# Mutational analysis of a minibinder against a barstar domain protein

The target was a barstar (barnase inhibitor) domain-containing protein from Streptosporangiaceae.

Target sequence: MSRGTVEEVSARDVASRIGAATPHRLDGTRMTTSAEAMDAIVEALEPPGDGFRHNLDAFYDVLTDLSWLPPGEHLLVWSDPSALWSEDRSAYDAIRVVLAEAVADGSSGESFLSVLIMTD

Starting binder sequence: DREFRREFRRRYRPFFRRLYERFLRENPGLSAEERALVLAAFLRFIRFARRLAQRRDVSREEFERIFRRMARRALA

Co-folded model of the target and the binder:
Amino acid sequence: MSRGTVEEVSARDVASRIGAATPHRLDGTRMTTSAEAMDAIVEALEPPGDGFRHNLDAFYDVLTDLSWLPPGEHLLVWSDPSALWSEDRSAYDAIRVVLAEAVADGSSGESFLSVLIMTD
Amino acid sequence: DREFRREFRRRYRPFFRRLYERFLRENPGLSAEERALVLAAFLRFIRFARRLAQRRDVSREEFERIFRRMARRALA
């Protein structure tokens, strides 16, 4: 039973979906490569410590830790995902896989990840 | 549990990454969708391998066999 979700939502439904969750806003217009996308997502989650390495399994580890975040649902709100999709479809597909698997894995603590992909 | 996850990652992650990279090199004709399926299988393998290692000793040869089976199954 996965605590988090990956959902596609319209702008009009975003506020109600956030509810009591902690939103982490992700500006997709600046995400046009795999490295830019991973950097943007990690930056939005503000992990402590030194630099993040640009490989998908290190990215996955950050997404499944979340120990630095307060308890509850942490929601990545990804606006303008079409920028990555149109500029680097392979990177978009890989990022979506990592996000989906991280959400399904969950974390062992009291914080957990969900993702909202905005459709408009 | 956190300590185990950190030590397991340190010990095995370079080896697991090499398994994934070698699989992709051995299968250069995969479509973008097929490569995404292999990535998903790799991430599920990492999770499974960690849980299995908590229960018993597992050789690197057995880990490789498990990964290859999961990756091939994802492409079937």

All structures and binding outcomes described here were predicted computationally, and none was measured.

## Step 1. L43M

Predicted affinity for the L43M variant fell below that of the starting design, which remained the reference. The binder's Leu43 had packed against the target's Tyr60, Val98 and Glu101, whereas methionine missed Val98. Branched leucine probably filled this largely hydrophobic site better.

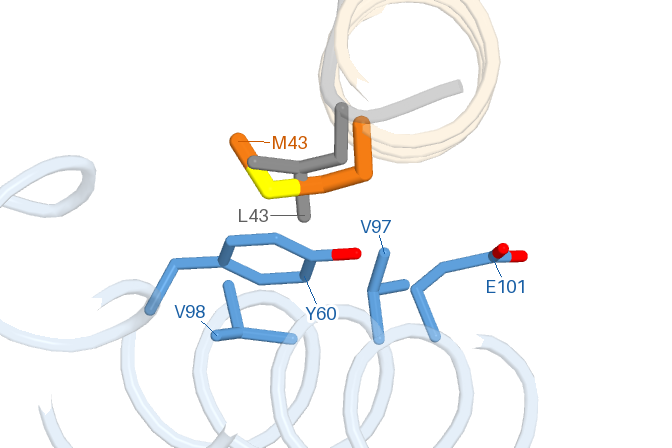
L43M beside target Tyr60, Val97, Val98 and Glu101, with the old side chain gray, the new one orange and target residues blue. Throughout, dashed lines are the polar contacts of just the one model drawn; only those that persist from model to model count as bonds in the text.

## Step 2. R9M/R13E

R9M/R13E was predicted to bind far worse. Both arginines had formed salt bridges with the target's Asp61, and Arg13 had also hydrogen-bonded to the backbone of target Asp57. The variant could not be placed reliably on the target. Replacing positive charge with negative beside these aspartates was a plausible cause, although the two mutations were not separated.

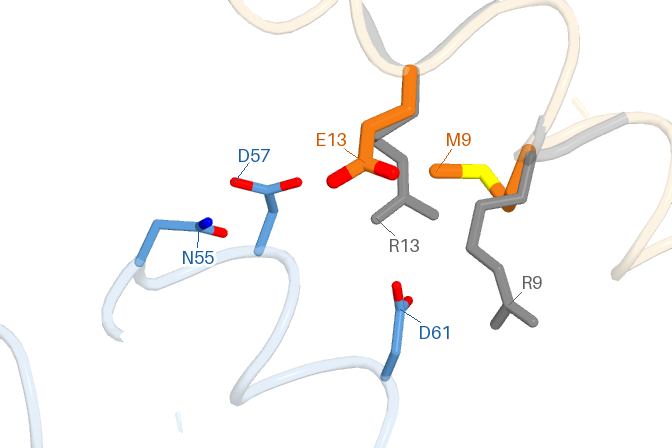
R9M/R13E laid onto the earlier pose, near target Asn55, Asp57 and Asp61.

## Step 3. R51A

With R51A, the binder's modelled hold on the target was essentially unchanged, and the reference was kept. Arg51 had only grazed the target's Asp105, and alanine made no lasting contact, suggesting that this peripheral charge contributed little.

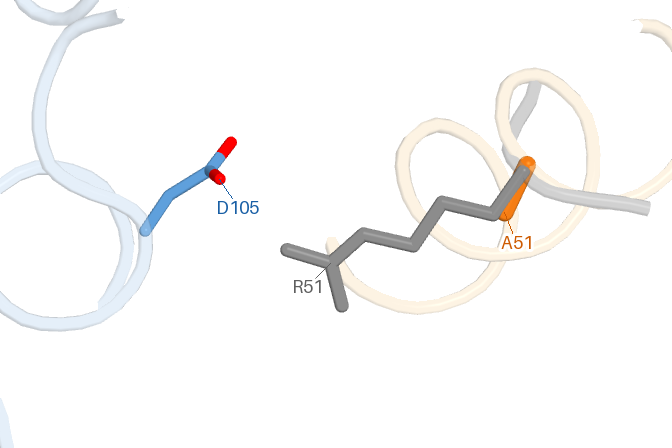
R51A near target Asp105.

## Step 4. F42Y

F42Y was beneficial for predicted binding and became the reference. The binder's Phe42 had scarcely reached the target's Asp57, but tyrosine formed a hydrogen bond with it. The added hydroxyl apparently gave the carboxylate a partner while preserving the aromatic ring.

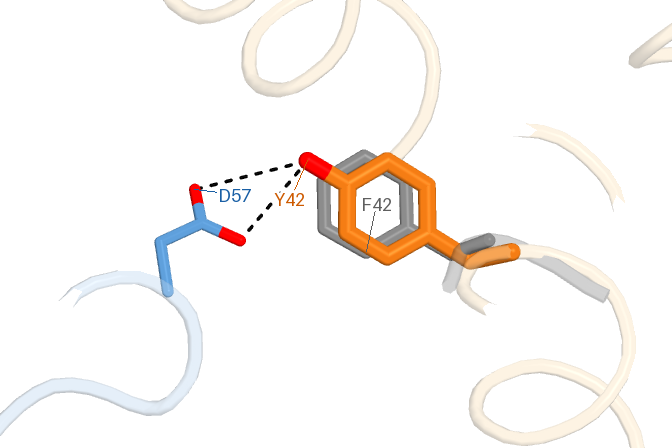
F42Y beside target Asp57.

## Step 5. A36L

Predicted affinity rose with A36L, which was carried forward alongside F42Y. Ala36 had only brushed the target's Val97, whereas leucine packed against target Asp93 and Ala94, probably covering surface that a methyl group could not reach. Elsewhere, the binder's Arg5 moved its hydrogen bond from the backbone of target Asp105 to that of Thr64.

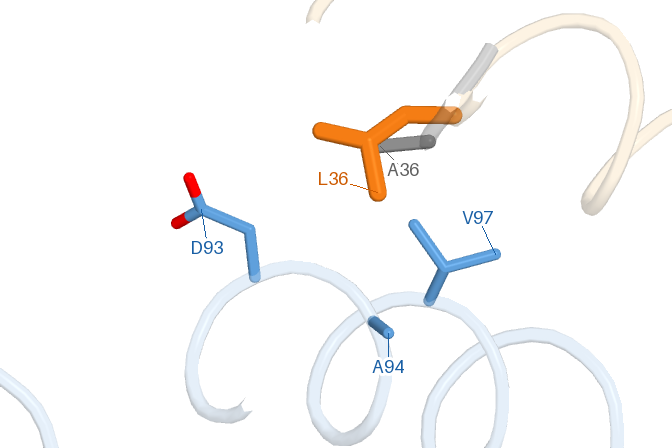
A36L among target Asp93, Ala94 and Val97.

## Step 6. A40R/R68Y

A40R/R68Y was predicted to bind better, and both mutations entered the reference. Arg40 packed along the target's Val97 and Glu101, which alanine had hardly reached, and the binder's Arg5 gained packing against target Ser108. Position 68, in helix 3, made no persistent target contact with either side chain. The contacts pointed to Arg40, but neither mutation was tested alone.

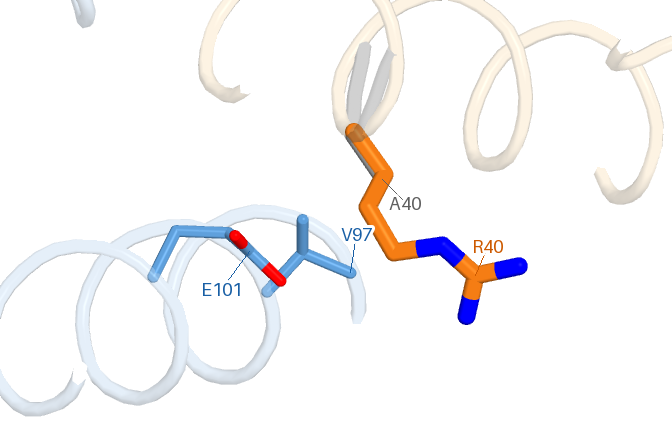
A40R beside target Val97 and Glu101.

## Step 7. A32H

With A32H, the modelled grip loosened, and the mutation was dropped. Unlike alanine, His32 reached the target, packing against Ser90 and Asp93 and hydrogen-bonding to the latter. The binder's Tyr42 also gained target Leu56, while its Arg5 lost Ser108. The new contacts perhaps failed to repay the cost of desolvating polar groups.

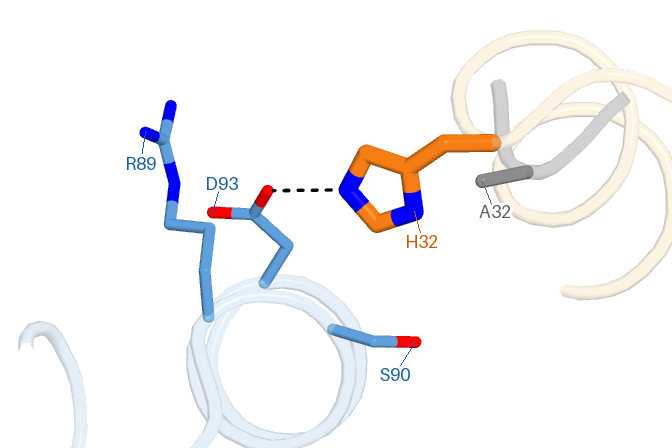
A32H near target Arg89, Ser90 and Asp93.

## Step 8. F15L

F15L was very harmful to predicted binding. Neither side chain at this helix 1 position made lasting contact with the target. The binder's Arg5 nevertheless lost target Asp105, Gly106 and Ser107, while its Tyr42 and Leu43 gained Leu56 and its Arg51 gained the Asp105 backbone. Phe15 may therefore have supported the arrangement of the binder's helices.

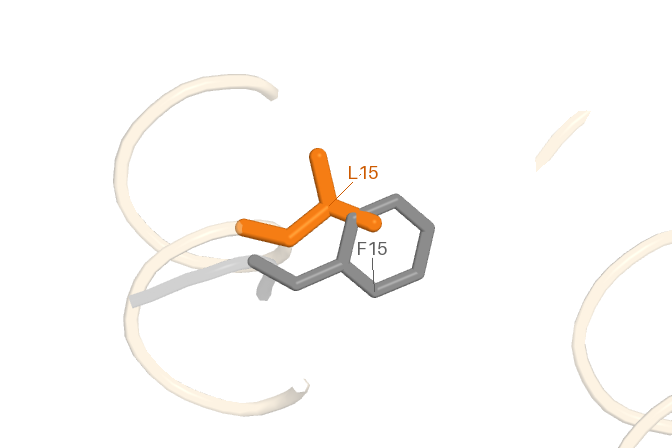
F15L, with no target residue close enough to be drawn.

## Step 9. R13L

Predicted affinity for R13L stayed about the same, and the reference stood. In the reference, Arg13 formed salt bridges with the target's Asp57 and Asp61, which leucine merely skimmed. The binder's Arg5, however, left target Asp105, Gly106 and Ser107 to form a salt bridge with Asp61 and a hydrogen bond with Thr64, possibly compensating.

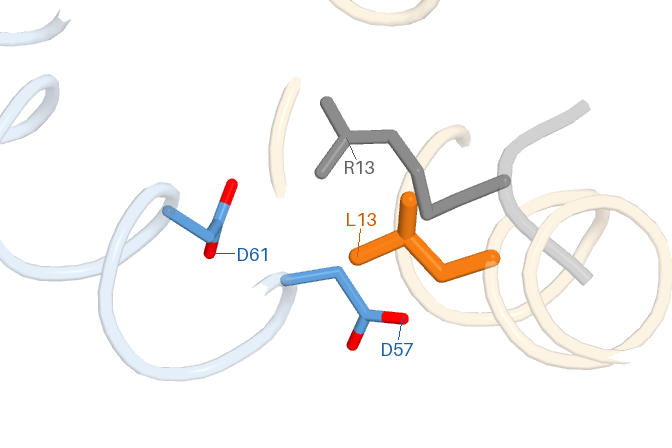
R13L beside target Asp57 and Asp61.

## Step 10. R6E

R6E was judged far worse for predicted binding. Arg6 had lain just within reach of the target's Asp65 and Ser67, and glutamate kept no steady contact. The binder's Arg5 again lost target Asp105, Gly106 and Ser107, though Tyr42 and Arg51 gained contacts. Because electrostatic forces extend beyond direct contact, repulsion from this acidic surface was a likely explanation.

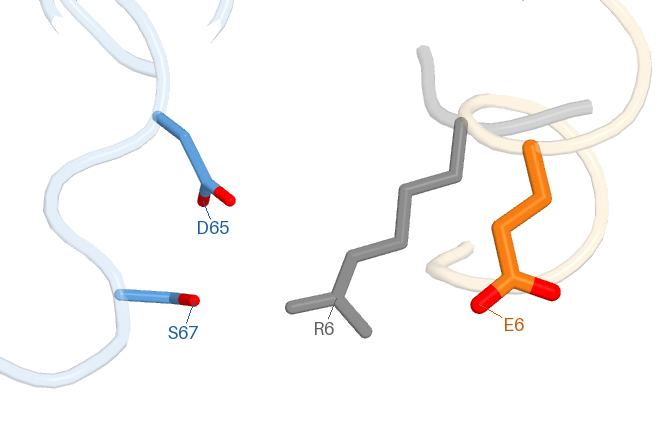
R6E near target Asp65 and Ser67.

## Step 11. R13L/E64R

With R13L/E64R, the computed hold on the target barely changed, and neither mutation was retained. Leu13 again gave up the salt bridges to target Asp57 and Asp61, and the binder's Arg5 shifted as in step 9. Position 64, in helix 3, stayed clear of the target, so its charge reversal appeared to add nothing.

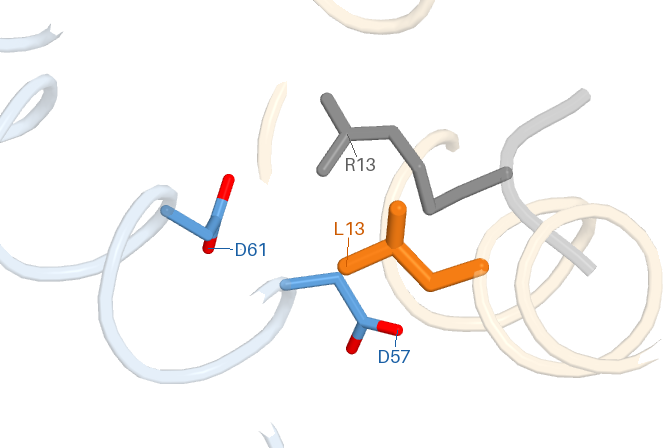
R13L, from the double variant, beside target Asp57 and Asp61.

## Step 12. L36T

L36T was strongly detrimental to predicted binding. Threonine packed against the target's Val97 instead of Asp93 and Ala94, and the binder's Arg5 lost target Ser107 and Ser108. Like the original alanine, threonine was probably too short to replace leucine, and its β-branching is also less suited to a helix.

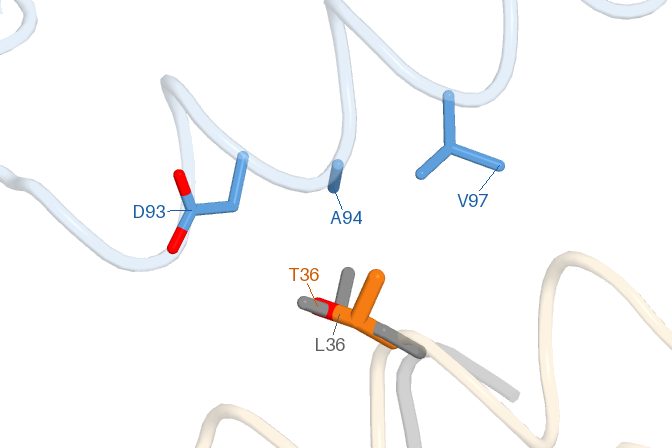
L36T among target Asp93, Ala94 and Val97.

## Step 13. R40L

Predicted affinity declined with R40L. Leucine still packed against the target's Val97 and Glu101, but the binder's Arg5 lost target Gly106, Ser107 and Ser108, while its Arg9 gained a salt bridge with Asp65. Arg40 may have offered a favorable charge near Glu101, even without forming a salt bridge.

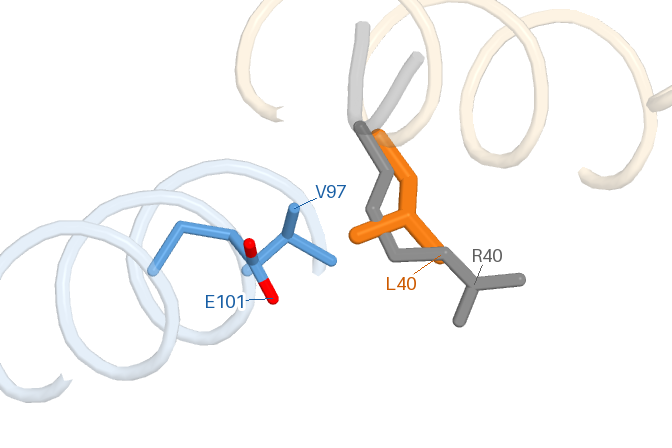
R40L beside target Val97 and Glu101.

## Step 14. L36E

L36E was predicted to bind much worse. Glutamate packed against the target's Asp93 and Val97, abandoned Ala94, and brought its negative charge close to that of Asp93. Repulsion probably compounded the loss of leucine's nonpolar packing.

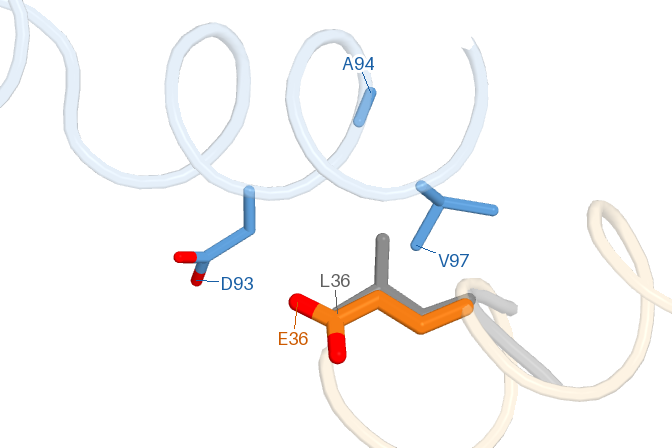
L36E among target Asp93, Ala94 and Val97.

## Step 15. R40Y

With R40Y, the modelled grip weakened sharply. Tyrosine retained packing against the target's Val97 and Glu101, but the binder's Arg47 lost its hydrogen bond to the Glu101 backbone. Together with R40L, this suggested that bulk alone was insufficient and that arginine's charge and flexibility mattered.

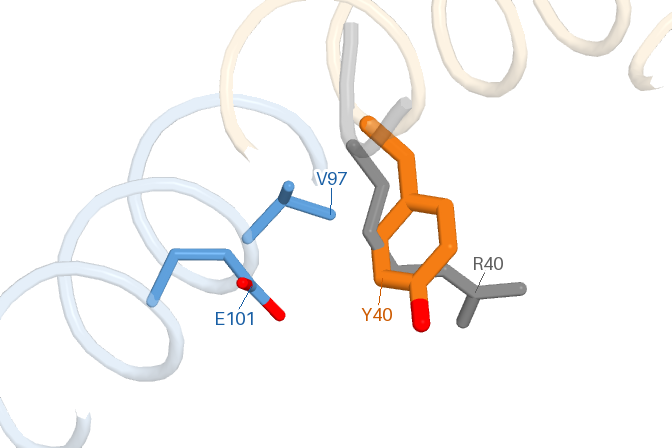
R40Y beside target Val97 and Glu101.

## Step 16. L43D

L43D was severely damaging to predicted binding, and no reliable binding arrangement emerged. Where leucine had packed against the target's Tyr60, Val98 and Glu101, aspartate would presumably have buried a charge in nonpolar surroundings beside another acid.

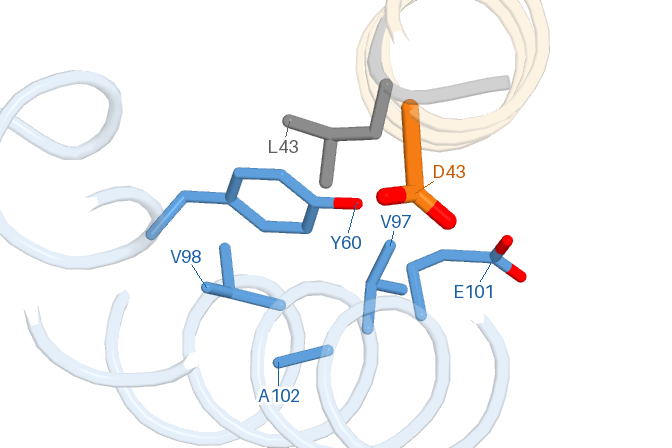
L43D laid onto the earlier pose, near target Tyr60, Val97, Val98, Glu101 and Ala102.

## Step 17. R44K

Predicted affinity dropped steeply with R44K. Lysine preserved both the packing and the salt bridge with the target's Glu101, and the binder's Arg40 gained a salt bridge to the same residue. The local contacts thus did not explain the loss, although the distant binder Arg5 released target Gly106, Ser107 and Ser108.

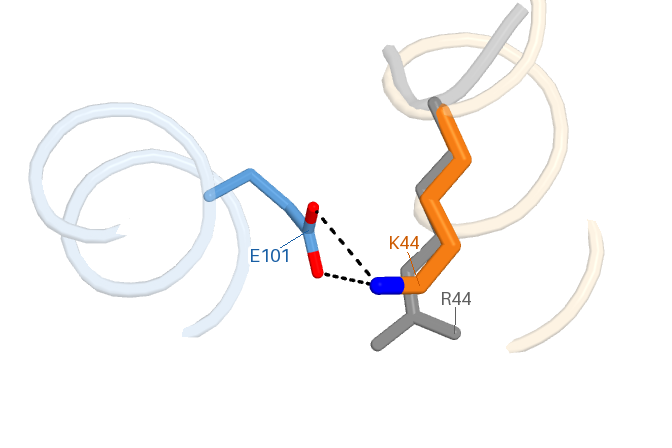
R44K beside target Glu101.

## Step 18. L39F/R44E

L39F/R44E fared far worse in predicted binding. Phe39 kept leucine's contacts with the target's Leu56 and Val97 but exchanged Ala94 for Val98. Glu44 replaced the salt bridge to target Glu101 with a close approach of like charges. That repulsion was a likely contributor, but the effect of L39F could not be isolated.

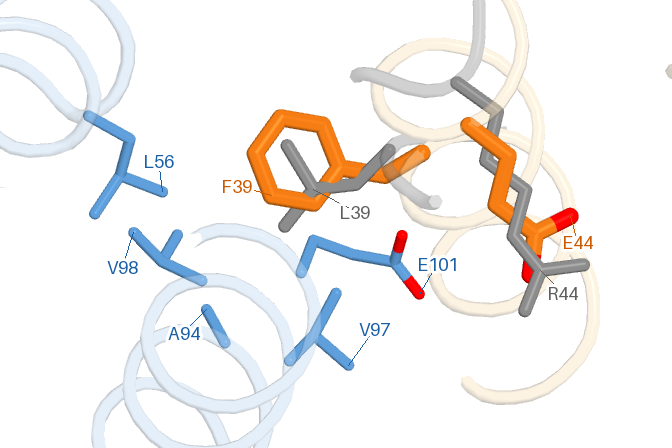
L39F/R44E near target Leu56, Ala94, Val97, Val98 and Glu101.

## Step 19. R2W

With R2W, the computed hold on the target loosened greatly. Arg2 had packed against the target's Ser67 and hydrogen-bonded through its backbone to Ser108, whereas tryptophan made no lasting contact. The binder's Arg5 also lost target Asp105, Gly106 and Ser107. The start of helix 1 seemed to have lost an anchor, which extra packing by binder Leu39, Tyr42 and Leu43 did not offset.

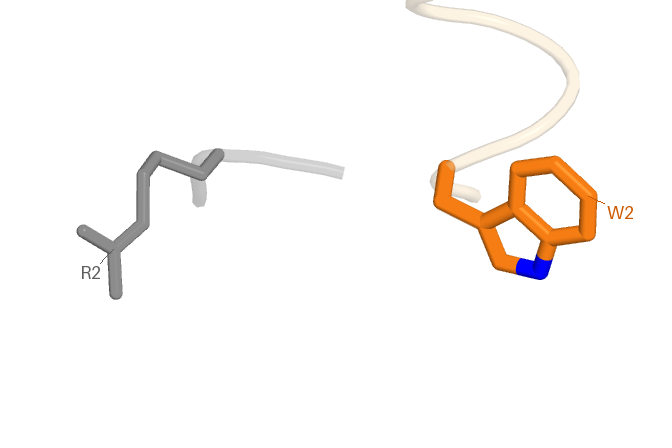
R2W with the old binder laid onto the new pose, and no target residue close enough to be drawn.

## The resulting design and the target's preferences

The best design was the reference established in step 6, carrying A36L/A40R/F42Y/R68Y. It was predicted to bind far better than the starting design, with a confidently modelled interface.

Final binder sequence: DREFRREFRRRYRPFFRRLYERFLRENPGLSAEERLLVLRAYLRFIRFARRLAQRRDVSREEFERIFYRMARRALA

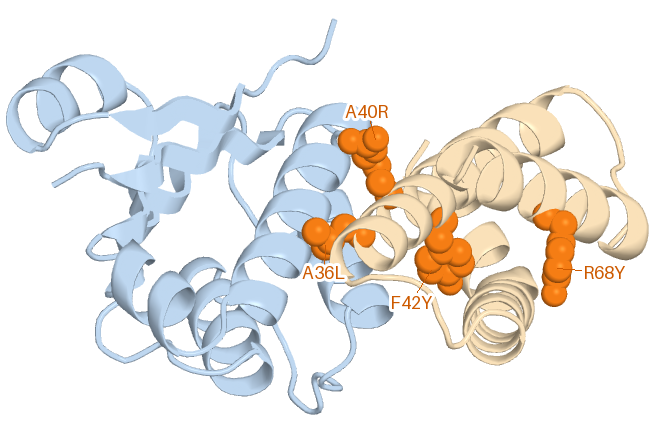
The final complex, with the target pale blue, the binder pale orange and side chains that differ from the start as orange spheres.

The predictions favored a hydrophobic center bordered by arginines. In helix 2 of the binder, Leu36, Leu39 and Leu43 covered the target surface formed by Leu56, Tyr60, Asp93, Ala94, Val97 and Val98, and leucine outperformed every alternative tried at 36 and 43. The binder's Tyr42 supplied a hydrogen bond to target Asp57. Binder Arg40, Arg44 and Arg47 surrounded target Glu101, with arginine preferred even over lysine at 44, and binder Arg50 paired with target Asp105.

In helix 1, the binder's Arg9, Arg13 and Arg17 faced target Asp57 and Asp61, while its Arg2 and Arg5 held the target's Ser67 and the stretch from Asp105 to Ser108. Leucine was tolerated at binder position 13, as was alanine at 51.

The predictions argued against acidic side chains facing this acidic target, most clearly at binder positions 6, 36 and 43. They also disfavored uncharged bulk at 2 or 40, histidine at 32, and shrinking Phe15, even though it lay outside the interface.